Student: What makes this site a hard one chemically?

Tutor: It mixes opposites. The target is a bacterial DUF4325 domain-containing protein, and the site crowds acids (D58, E59, E66, E93, E96) and bases (R22, K63, R86, R98) around greasy spots such as V54, I89 and L90. A binder has to answer charges of both signs and still cover the nonpolar surface.

Student: Here is the target sequence: MAVLPMLKINIKKEFREDYLSRAAGEKLRSKILEARQRGERVELDFSGVTIASVSFFDEGIAKLAEQGWTKKKFEESVHLKDLQARDKILLQEICENRGLV
And the starting antibody Fv, heavy then light chain: VH: EVQLQQFGAELVKPGASVKISCKASGYTFTKHPMDWVKQSHGKSLEWIGDIVPEEGDAVYNQKFKGKATLTVDKSSSTAYMELRSLTSEDTAIYYCARNRVRTLDHWGQGTSVTVSS VL: DIVMTQSPSSLSVSAGEKVTMSCKSSQSLLASDDGNQALAWYQQKPGQPPKLLISGASKRASGVPDRFTGSGSGTDFTLTISSVQAEDLAVYYCQNAVILPLTFGAGTKLELK

Co-folded model of the target and the binder:
Amino acid sequence: MAVLPMLKINIKKEFREDYLSRAAGEKLRSKILEARQRGERVELDFSGVTIASVSFFDEGIAKLAEQGWTKKKFEESVHLKDLQARDKILLQEICENRGLV
Amino acid sequence: EVQLQQFGAELVKPGASVKISCKASGYTFTKHPMDWVKQSHGKSLEWIGDIVPEEGDAVYNQKFKGKATLTVDKSSSTAYMELRSLTSEDTAIYYCARNRVRTLDHWGQGTSVTVSS
Amino acid sequence: DIVMTQSPSSLSVSAGEKVTMSCKSSQSLLASDDGNQALAWYQQKPGQPPKLLISGASKRASGVPDRFTGSGSGTDFTLTISSVQAEDLAVYYCQNAVILPLTFGAGTKLELK
């Protein structure tokens, strides 16, 4: 069985914003779901991201729970690179609130 | 039960610095950011910044960059805020508060800082 | 920064009366299209620190009585106290919880006649 391909997304380049919005989150979630349907894993590169809103993480990641995703499925499918510690904590809390555990 | 312990008063001279503490108990200190909030007499609440205890990483409201420095001591579950170059405009009550999804769900009793002219 | 505007600045009512107060934000506090609102309400009684009342615009914090109701969406939010009691004498603040810096309204002071 071949190793699954990895789609790499640079968040700052992809969204070209100093501030990551709800709309950016919606686009991110679509890309993750599309990659999953193709059998691909996703690396999200947060290098250079200084400010992200609650809505970005909720729309982009935590709402994967509406597709039945668990924390295990998320970790198998998505790698988070260079995410700042405060954003890791925020993301974990938002995911817990939506049941993505 | 979550508790954030602060001492009640500091009297300081203009131009000096003060370092105030916030001792946390009743939860895993490293799992939540700690926020600091200023309340001047008769005024609203102003967010100063937060600190992530696990890494000591702090972010500041632009209004307080250069004024406040946030630190933690993980071994004692204590957060600190140092205010430097004090003026009468720094006279206020300063709260620490536990952050959960950018909501401040538990607050210390506050430390009153008075800068004598 | 998101500006939080509260009105009125003060209210004077009799015990048992219904009270409403307004909080408006300069930007939407909608966290997702399914209705999550990143808006918090705090109560500050005289001589005490603020206490969380409401998160997510409408979710009561633990131990908060049923008479406190938060509602609203987007940029317009309301805190309602259905039957004011003596212990409700306080200043009430709303807070943007969607993005940094965290910002607060100027407060609504509730006084009892």

Tutor: Number each chain sequentially from its first residue. H: and L: mark the antibody's residues; anything without a prefix belongs to the target. Structures and binding effects here are all computed, not measured, and may be mistaken.

Student: The first design pairs two light-chain mutations in CDR-L3, L:V98N and L:I99V. L:V98 shares a backbone-to-backbone hydrogen bond with V54, and L:I99 rests against Y19, I51 and S53. What happens?

Tutor: The pair is predicted to improve binding, so both mutations go into the current lead. L:N98 keeps the backbone bond and its side chain adds hydrogen bonds to S55 and to the backbone of V54 and S55. L:V99 keeps only slight contact with S53. The new polar bonds probably help, but the two changes came together, so neither can take the credit yet.

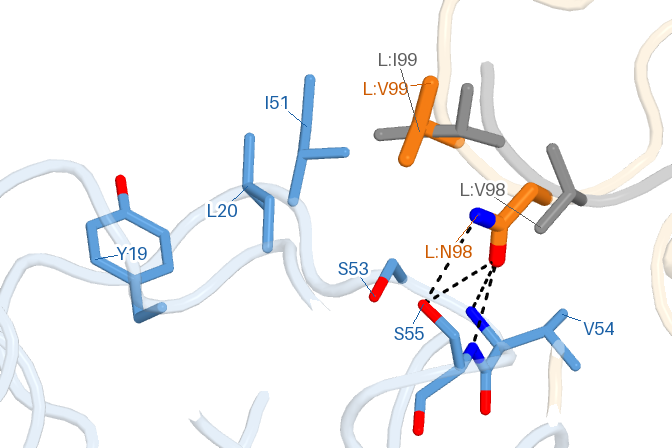
L:V98N and L:I99V in close-up, with the old side chains gray, the new ones orange, and target residues including V54, S55 and S53 blue. Here and below, any dashes link polar atoms that lie close in one sampled model; a bond that most other predictions lack is treated as absent in the text.

Student: Next is H:N99Y, in CDR-H3. H:N99 only grazes E93. Does a large aromatic find more to hold?

Tutor: No. It scores far below the current lead, which stays as it was. The prediction gives no trustworthy placement for the variant, so there are no new contacts to read. Perhaps the bulk of tyrosine does not fit there, but that is only a guess.

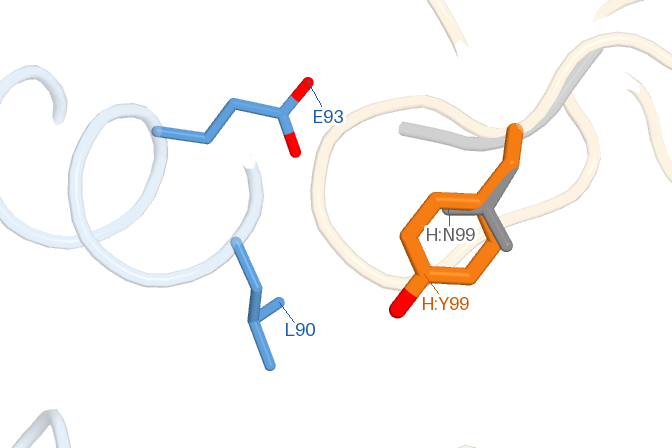
H:N99Y laid onto the earlier design's pose, near target residues L90 and E93.

Student: H:R102G strips a CDR-H3 side chain away. H:R102 hydrogen-bonds to the backbone of A52, lies against V54 and L90, and forms a salt bridge with D87. How much does that matter?

Tutor: A great deal, by the score: the glycine design is far inferior, and H:R102 stays. Again the variant has no reliable pose. Glycine has no side chain to replace any of those contacts, which likely explains much of the loss.

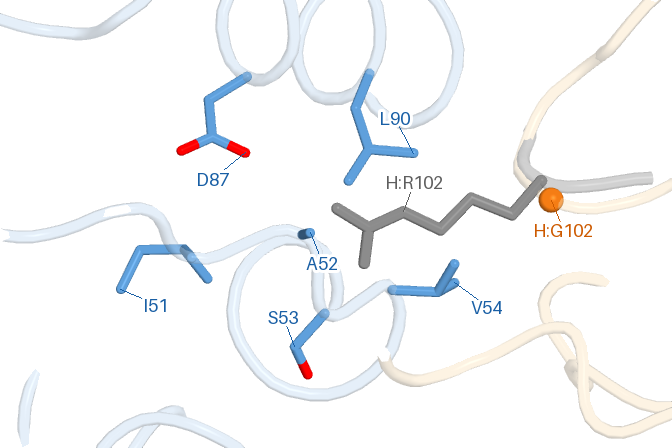
H:R102G in close-up, with target residues A52, V54, D87 and L90 among those drawn.

Student: Now L:D33S, in CDR-L1. L:D33 has a salt bridge with K63 and a backbone hydrogen bond to E59, yet its negative charge sits close to E26 and E59. Which side wins?

Tutor: The serine design is a better predicted binder and becomes the current lead. L:S33 keeps the backbone bond to E59, and its side chain hydrogen-bonds to both E59 and K63. Losing a negative charge beside two acids, while staying polar, probably accounts for the gain.

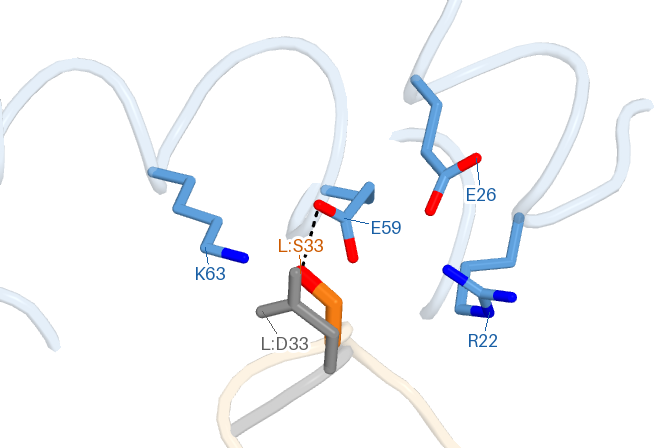
L:D33S in close-up, with target residues R22, E26, E59 and K63.

Student: If losing the charge helps, does losing polarity too help more? L:S33V would test that, giving up the serine side chain's bonds to E59 and K63.

Tutor: It scores far below the current lead, so serine stays. L:V33 retains the backbone bond to E59 and touches R22, but its side chain cannot hydrogen-bond to E59 or K63. The bond between L:N36 and D58 also disappears. A nonpolar side chain seems a poor match for such charged neighbors.

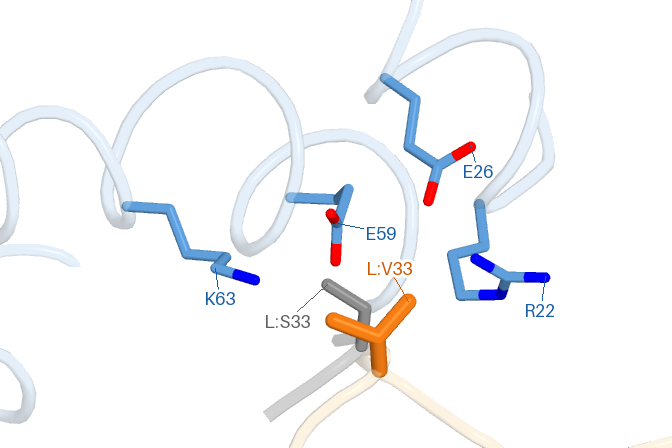
L:S33V in close-up, with target residues R22, E26, E59 and K63.

Student: What about a much larger side chain at the same place, L:S33W? Serine's bonds to E59 and K63 are at stake again.

Tutor: This is another large predicted loss, and the lead is unchanged. L:W33 lies against K63, but the bonds to E59 are gone, as is the one between L:N36 and D58. Size does not appear to make up for the missing hydrogen bonds.

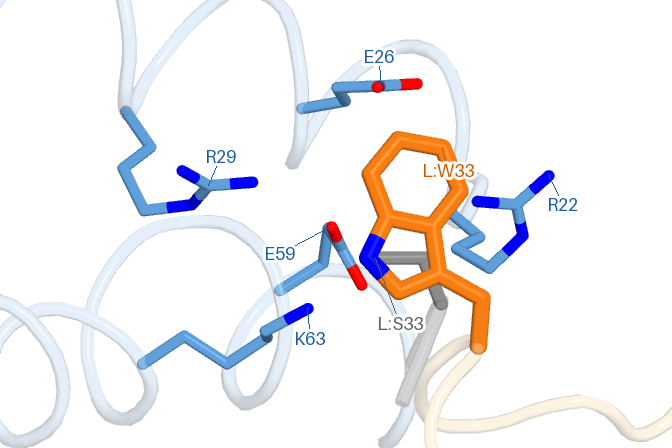
L:S33W in close-up, with target residues R22, E26, R29, E59 and K63.

Student: L:A97V is a gentler change, in CDR-L3. L:A97 makes only marginal contact with V54. Can a little extra bulk matter?

Tutor: It is predicted to impair binding, so alanine remains. L:V97 touches V54 as lightly as before. Elsewhere, L:Q27 loses a hydrogen bond to Y19 and L:V99 loses its contact with the same residue. Those shifts may contribute, but the contacts do not clearly explain the result.

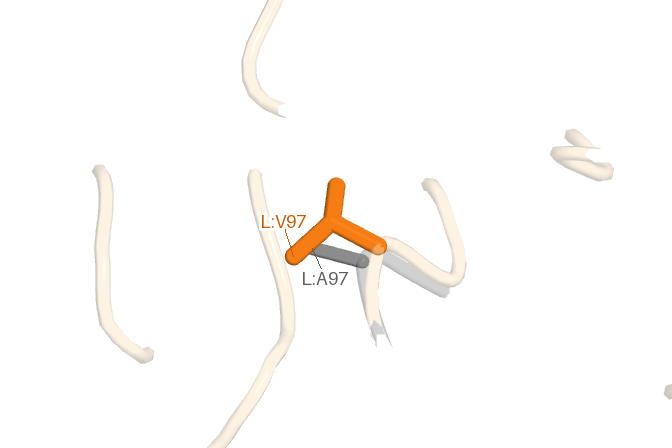
L:A97V in close-up, with no target residue near enough to be drawn.

Student: Back to CDR-H3 with H:R102H. The arginine still has its bond to the A52 backbone, its contacts with V54 and L90, and its salt bridge with D87. Can histidine replace all that?

Tutor: Not contact for contact, yet it is superior by the score and enters the current lead. H:H102 rests on A52, V54 and L90 and hydrogen-bonds to R86. The D87 salt bridge is lost, along with a few contacts elsewhere. Histidine perhaps suits a spot that is part greasy and part polar, though the contact list alone would not have forecast a gain.

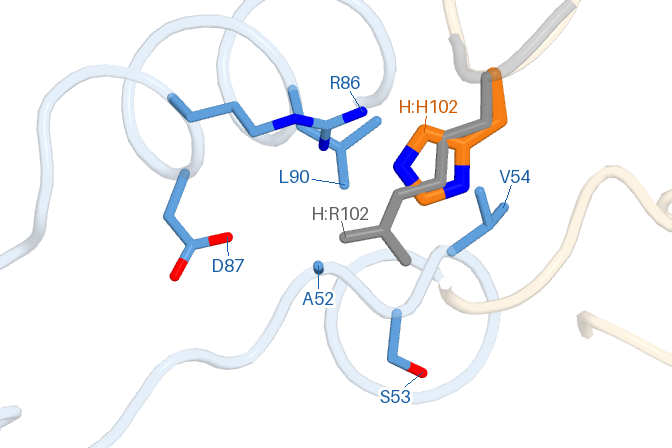
H:R102H in close-up, with target residues A52, V54, R86, D87 and L90 among those drawn.

Student: L:L100I swaps one greasy side chain for another of equal size. L:L100 touches A52 and R86. Any difference?

Tutor: Essentially none in the score, and the lead keeps leucine. L:I100 still covers A52 but no longer reaches R86. Similar size and greasiness probably make the two nearly interchangeable here.

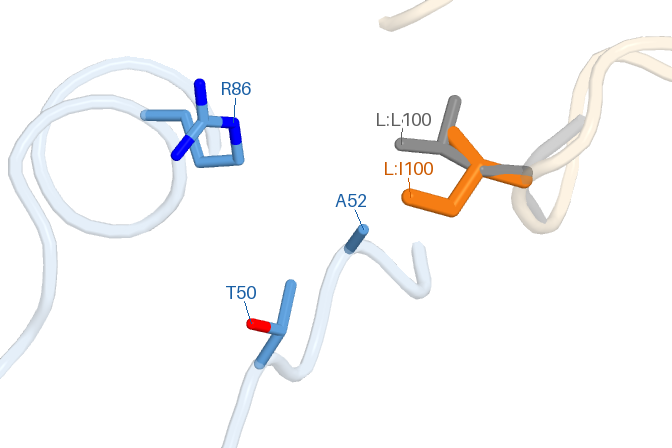
L:L100I in close-up, with target residues T50, A52 and R86.

Student: H:R100K is also conservative, trading one positive charge for another. H:R100 just brushes E93 in this lead. Does lysine change anything?

Tutor: The two designs score about level, so arginine stays. H:K100 brushes E93 just as lightly. With the charge preserved and so little contact at stake, a flat result is unsurprising.

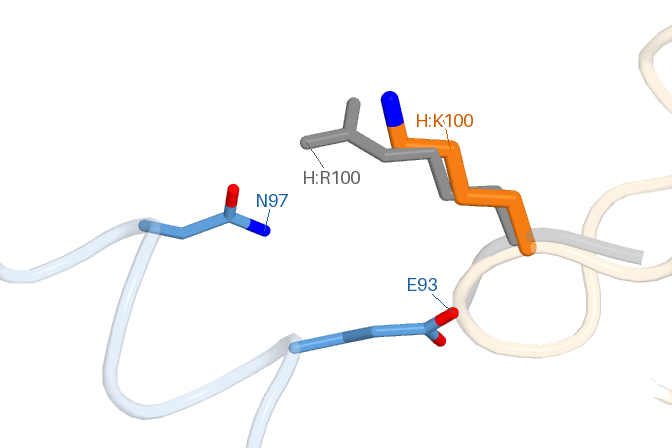
H:R100K in close-up, with target residues E93 and N97.

Student: In CDR-H1, H:P33 sits against I89. H:P33D puts an acid there, with R86 nearby. Could it pair with that arginine?

Tutor: The predictions offer no support for that. The design scores far below the lead, without a dependable pose, and H:P33 is kept. Placing a charge against nonpolar I89 is a plausible reason for the failure.

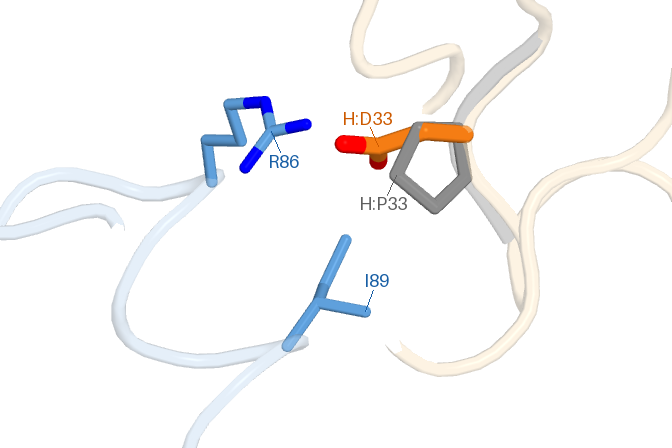
H:P33D laid onto the earlier design's pose, near target residues R86 and I89.

Student: The next design has two mutations, H:H102G and L:L30N. H:H102 covers A52, V54 and L90 and bonds to R86; L:L30 lies against R22. What happens when both change?

Tutor: A large predicted loss follows, and neither mutation is kept. H:G102 holds no steady contact with the target, and L:N30 hardly meets R22 or S55. H:R100 gains a salt bridge with E93, but that does not rescue the score. The earlier H:R102G result makes the missing side chain at H:102 a likely culprit; the share due to L:L30N is unknown.

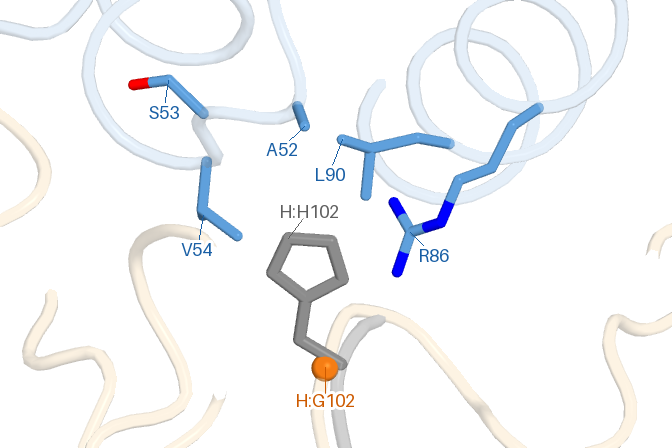
H:H102G in close-up, with target residues A52, S53, V54, R86 and L90.

Student: L:N98I returns to a position from the first design. L:N98 has the backbone bond with V54 plus its side-chain bonds to S55 and the backbone of V54 and S55. Does a greasy residue do as well?

Tutor: It is a poorer predicted binder, and asparagine stays. L:I98 keeps the backbone-to-backbone bond and leans on S55, but the side-chain hydrogen bonds are gone. This single change supports the idea that a polar side chain matters here, although it does not isolate the original L:V98N.

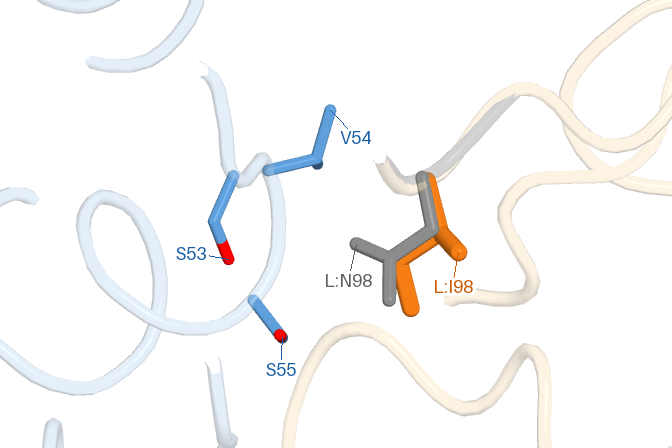
L:N98I in close-up, with target residues S53, V54 and S55.

Student: H:P33L tries the CDR-H1 position again, this time with a larger greasy side chain. Proline touches only I89. Does leucine gain anything?

Tutor: Yes, it is predicted to improve binding and joins the current lead. H:L33 covers both R86 and I89. H:R100 now also rests on E93, forms a salt bridge with E96 and hydrogen-bonds to N97, while H:V52 lets go of I89. Broader nonpolar contact is a reasonable explanation, perhaps aided by those new arginine contacts.

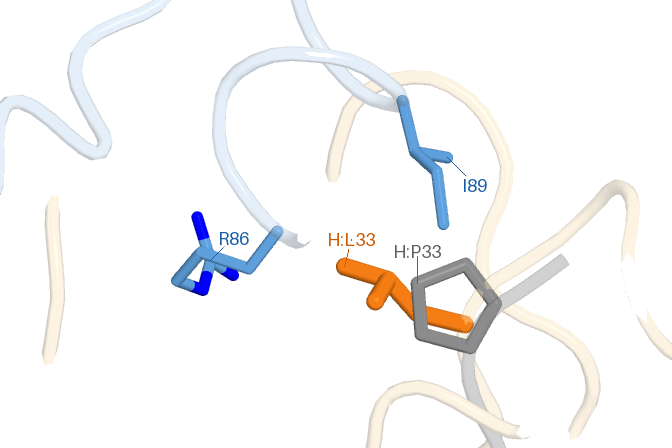
H:P33L in close-up, with target residues R86 and I89.

Student: H:H102W puts a big aromatic where histidine covers A52, V54 and L90 and bonds to R86. Is more surface better?

Tutor: It scores below the lead, so histidine stays. H:W102 touches A52, V54, R86 and L90 and bonds to the A52 backbone, so its own contacts look rich. The hydrogen bond to R86 is lost, though, and so is the one from L:N98 to the V54 backbone. The extra bulk may disturb its surroundings.

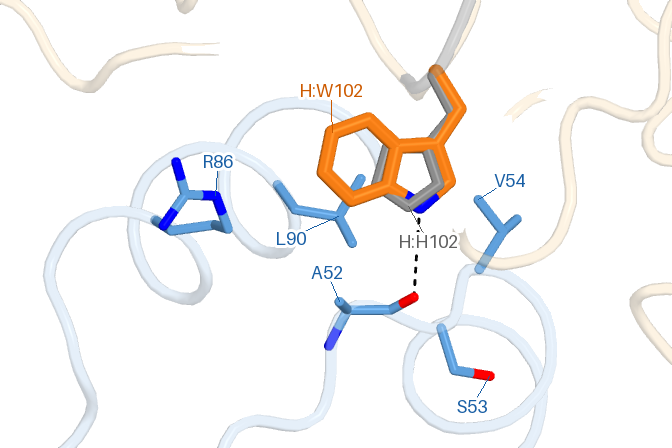
H:H102W in close-up, with target residues A52, S53, V54, R86 and L90.

Student: Another pair: H:H102Y with L:N36Q. Histidine's contacts are the same as before, and L:N36 hydrogen-bonds to D58. What do tyrosine and the longer amide do?

Tutor: Together they are inferior by the score, and neither is carried forward. H:Y102 still covers A52, V54 and L90 but lacks the bond to R86, while L:Q36 merely skims D58 and R98. Both lost hydrogen bonds are plausible causes, and nothing here separates them.

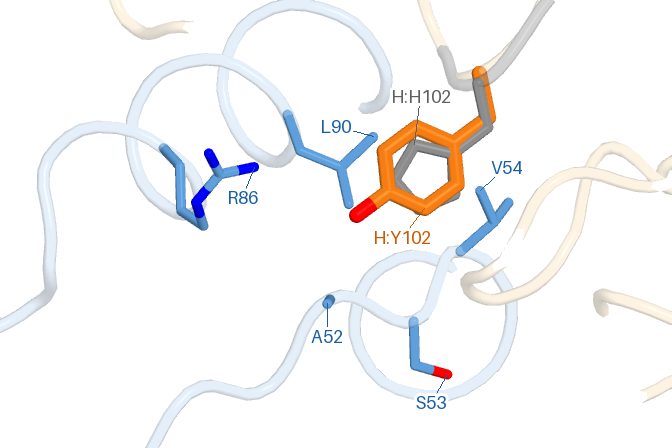
H:H102Y in close-up, with target residues A52, S53, V54, R86 and L90.

Student: So which design finishes as the best?

Tutor: The one carrying L:V98N, L:I99V, L:D33S, H:R102H and H:P33L. It scores far above the starting design, with a confidently predicted interface. Its sequence, heavy then light chain: VH: EVQLQQFGAELVKPGASVKISCKASGYTFTKHLMDWVKQSHGKSLEWIGDIVPEEGDAVYNQKFKGKATLTVDKSSSTAYMELRSLTSEDTAIYYCARNRVHTLDHWGQGTSVTVSS VL: DIVMTQSPSSLSVSAGEKVTMSCKSSQSLLASSDGNQALAWYQQKPGQPPKLLISGASKRASGVPDRFTGSGSGTDFTLTISSVQAEDLAVYYCQNANVLPLTFGAGTKLELK

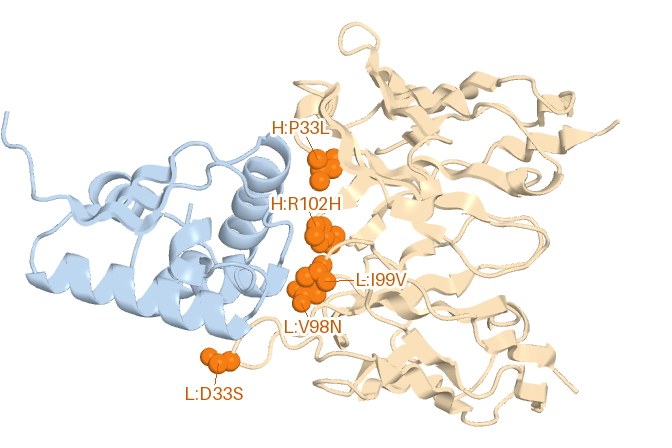
The whole final complex, with the target pale blue, the binder pale orange, and the side chains that differ from the start as orange spheres.

Student: What does this target want from a binder, then?

Tutor: The predictions favor matching each patch in kind. At H:33, facing I89 and R86, they favor a greasy side chain: leucine over proline, with aspartate far behind. At H:102, over A52, V54 and L90, they favor histidine, which also bonds to R86. Glycine does badly there, arginine and tryptophan trail, and tyrosine was tried only alongside another change.

Student: And the light chain?

Tutor: At L:33, between E59 and K63, a small, neutral, polar serine is favored over an acid, and far over valine or tryptophan. At L:98, asparagine, bonding around V54 and S55, is favored over isoleucine; its advantage over valine was seen only together with L:I99V. Leucine or isoleucine serves equally at L:100.

Student: What about the charged contacts nobody changed?

Tutor: In the final model, H:D50 pairs with R86 and L:D34 with R98, which fits the site's bases, but neither was tested. H:R100 reaches E93, E96 and N97; lysine matched it only in an earlier lead, where that contact was slight. The things to avoid are acids crowding E26 and E59, a charge against I89, an empty H:102, and added bulk at H:99 or L:97, where even the reason for the loss remains unclear.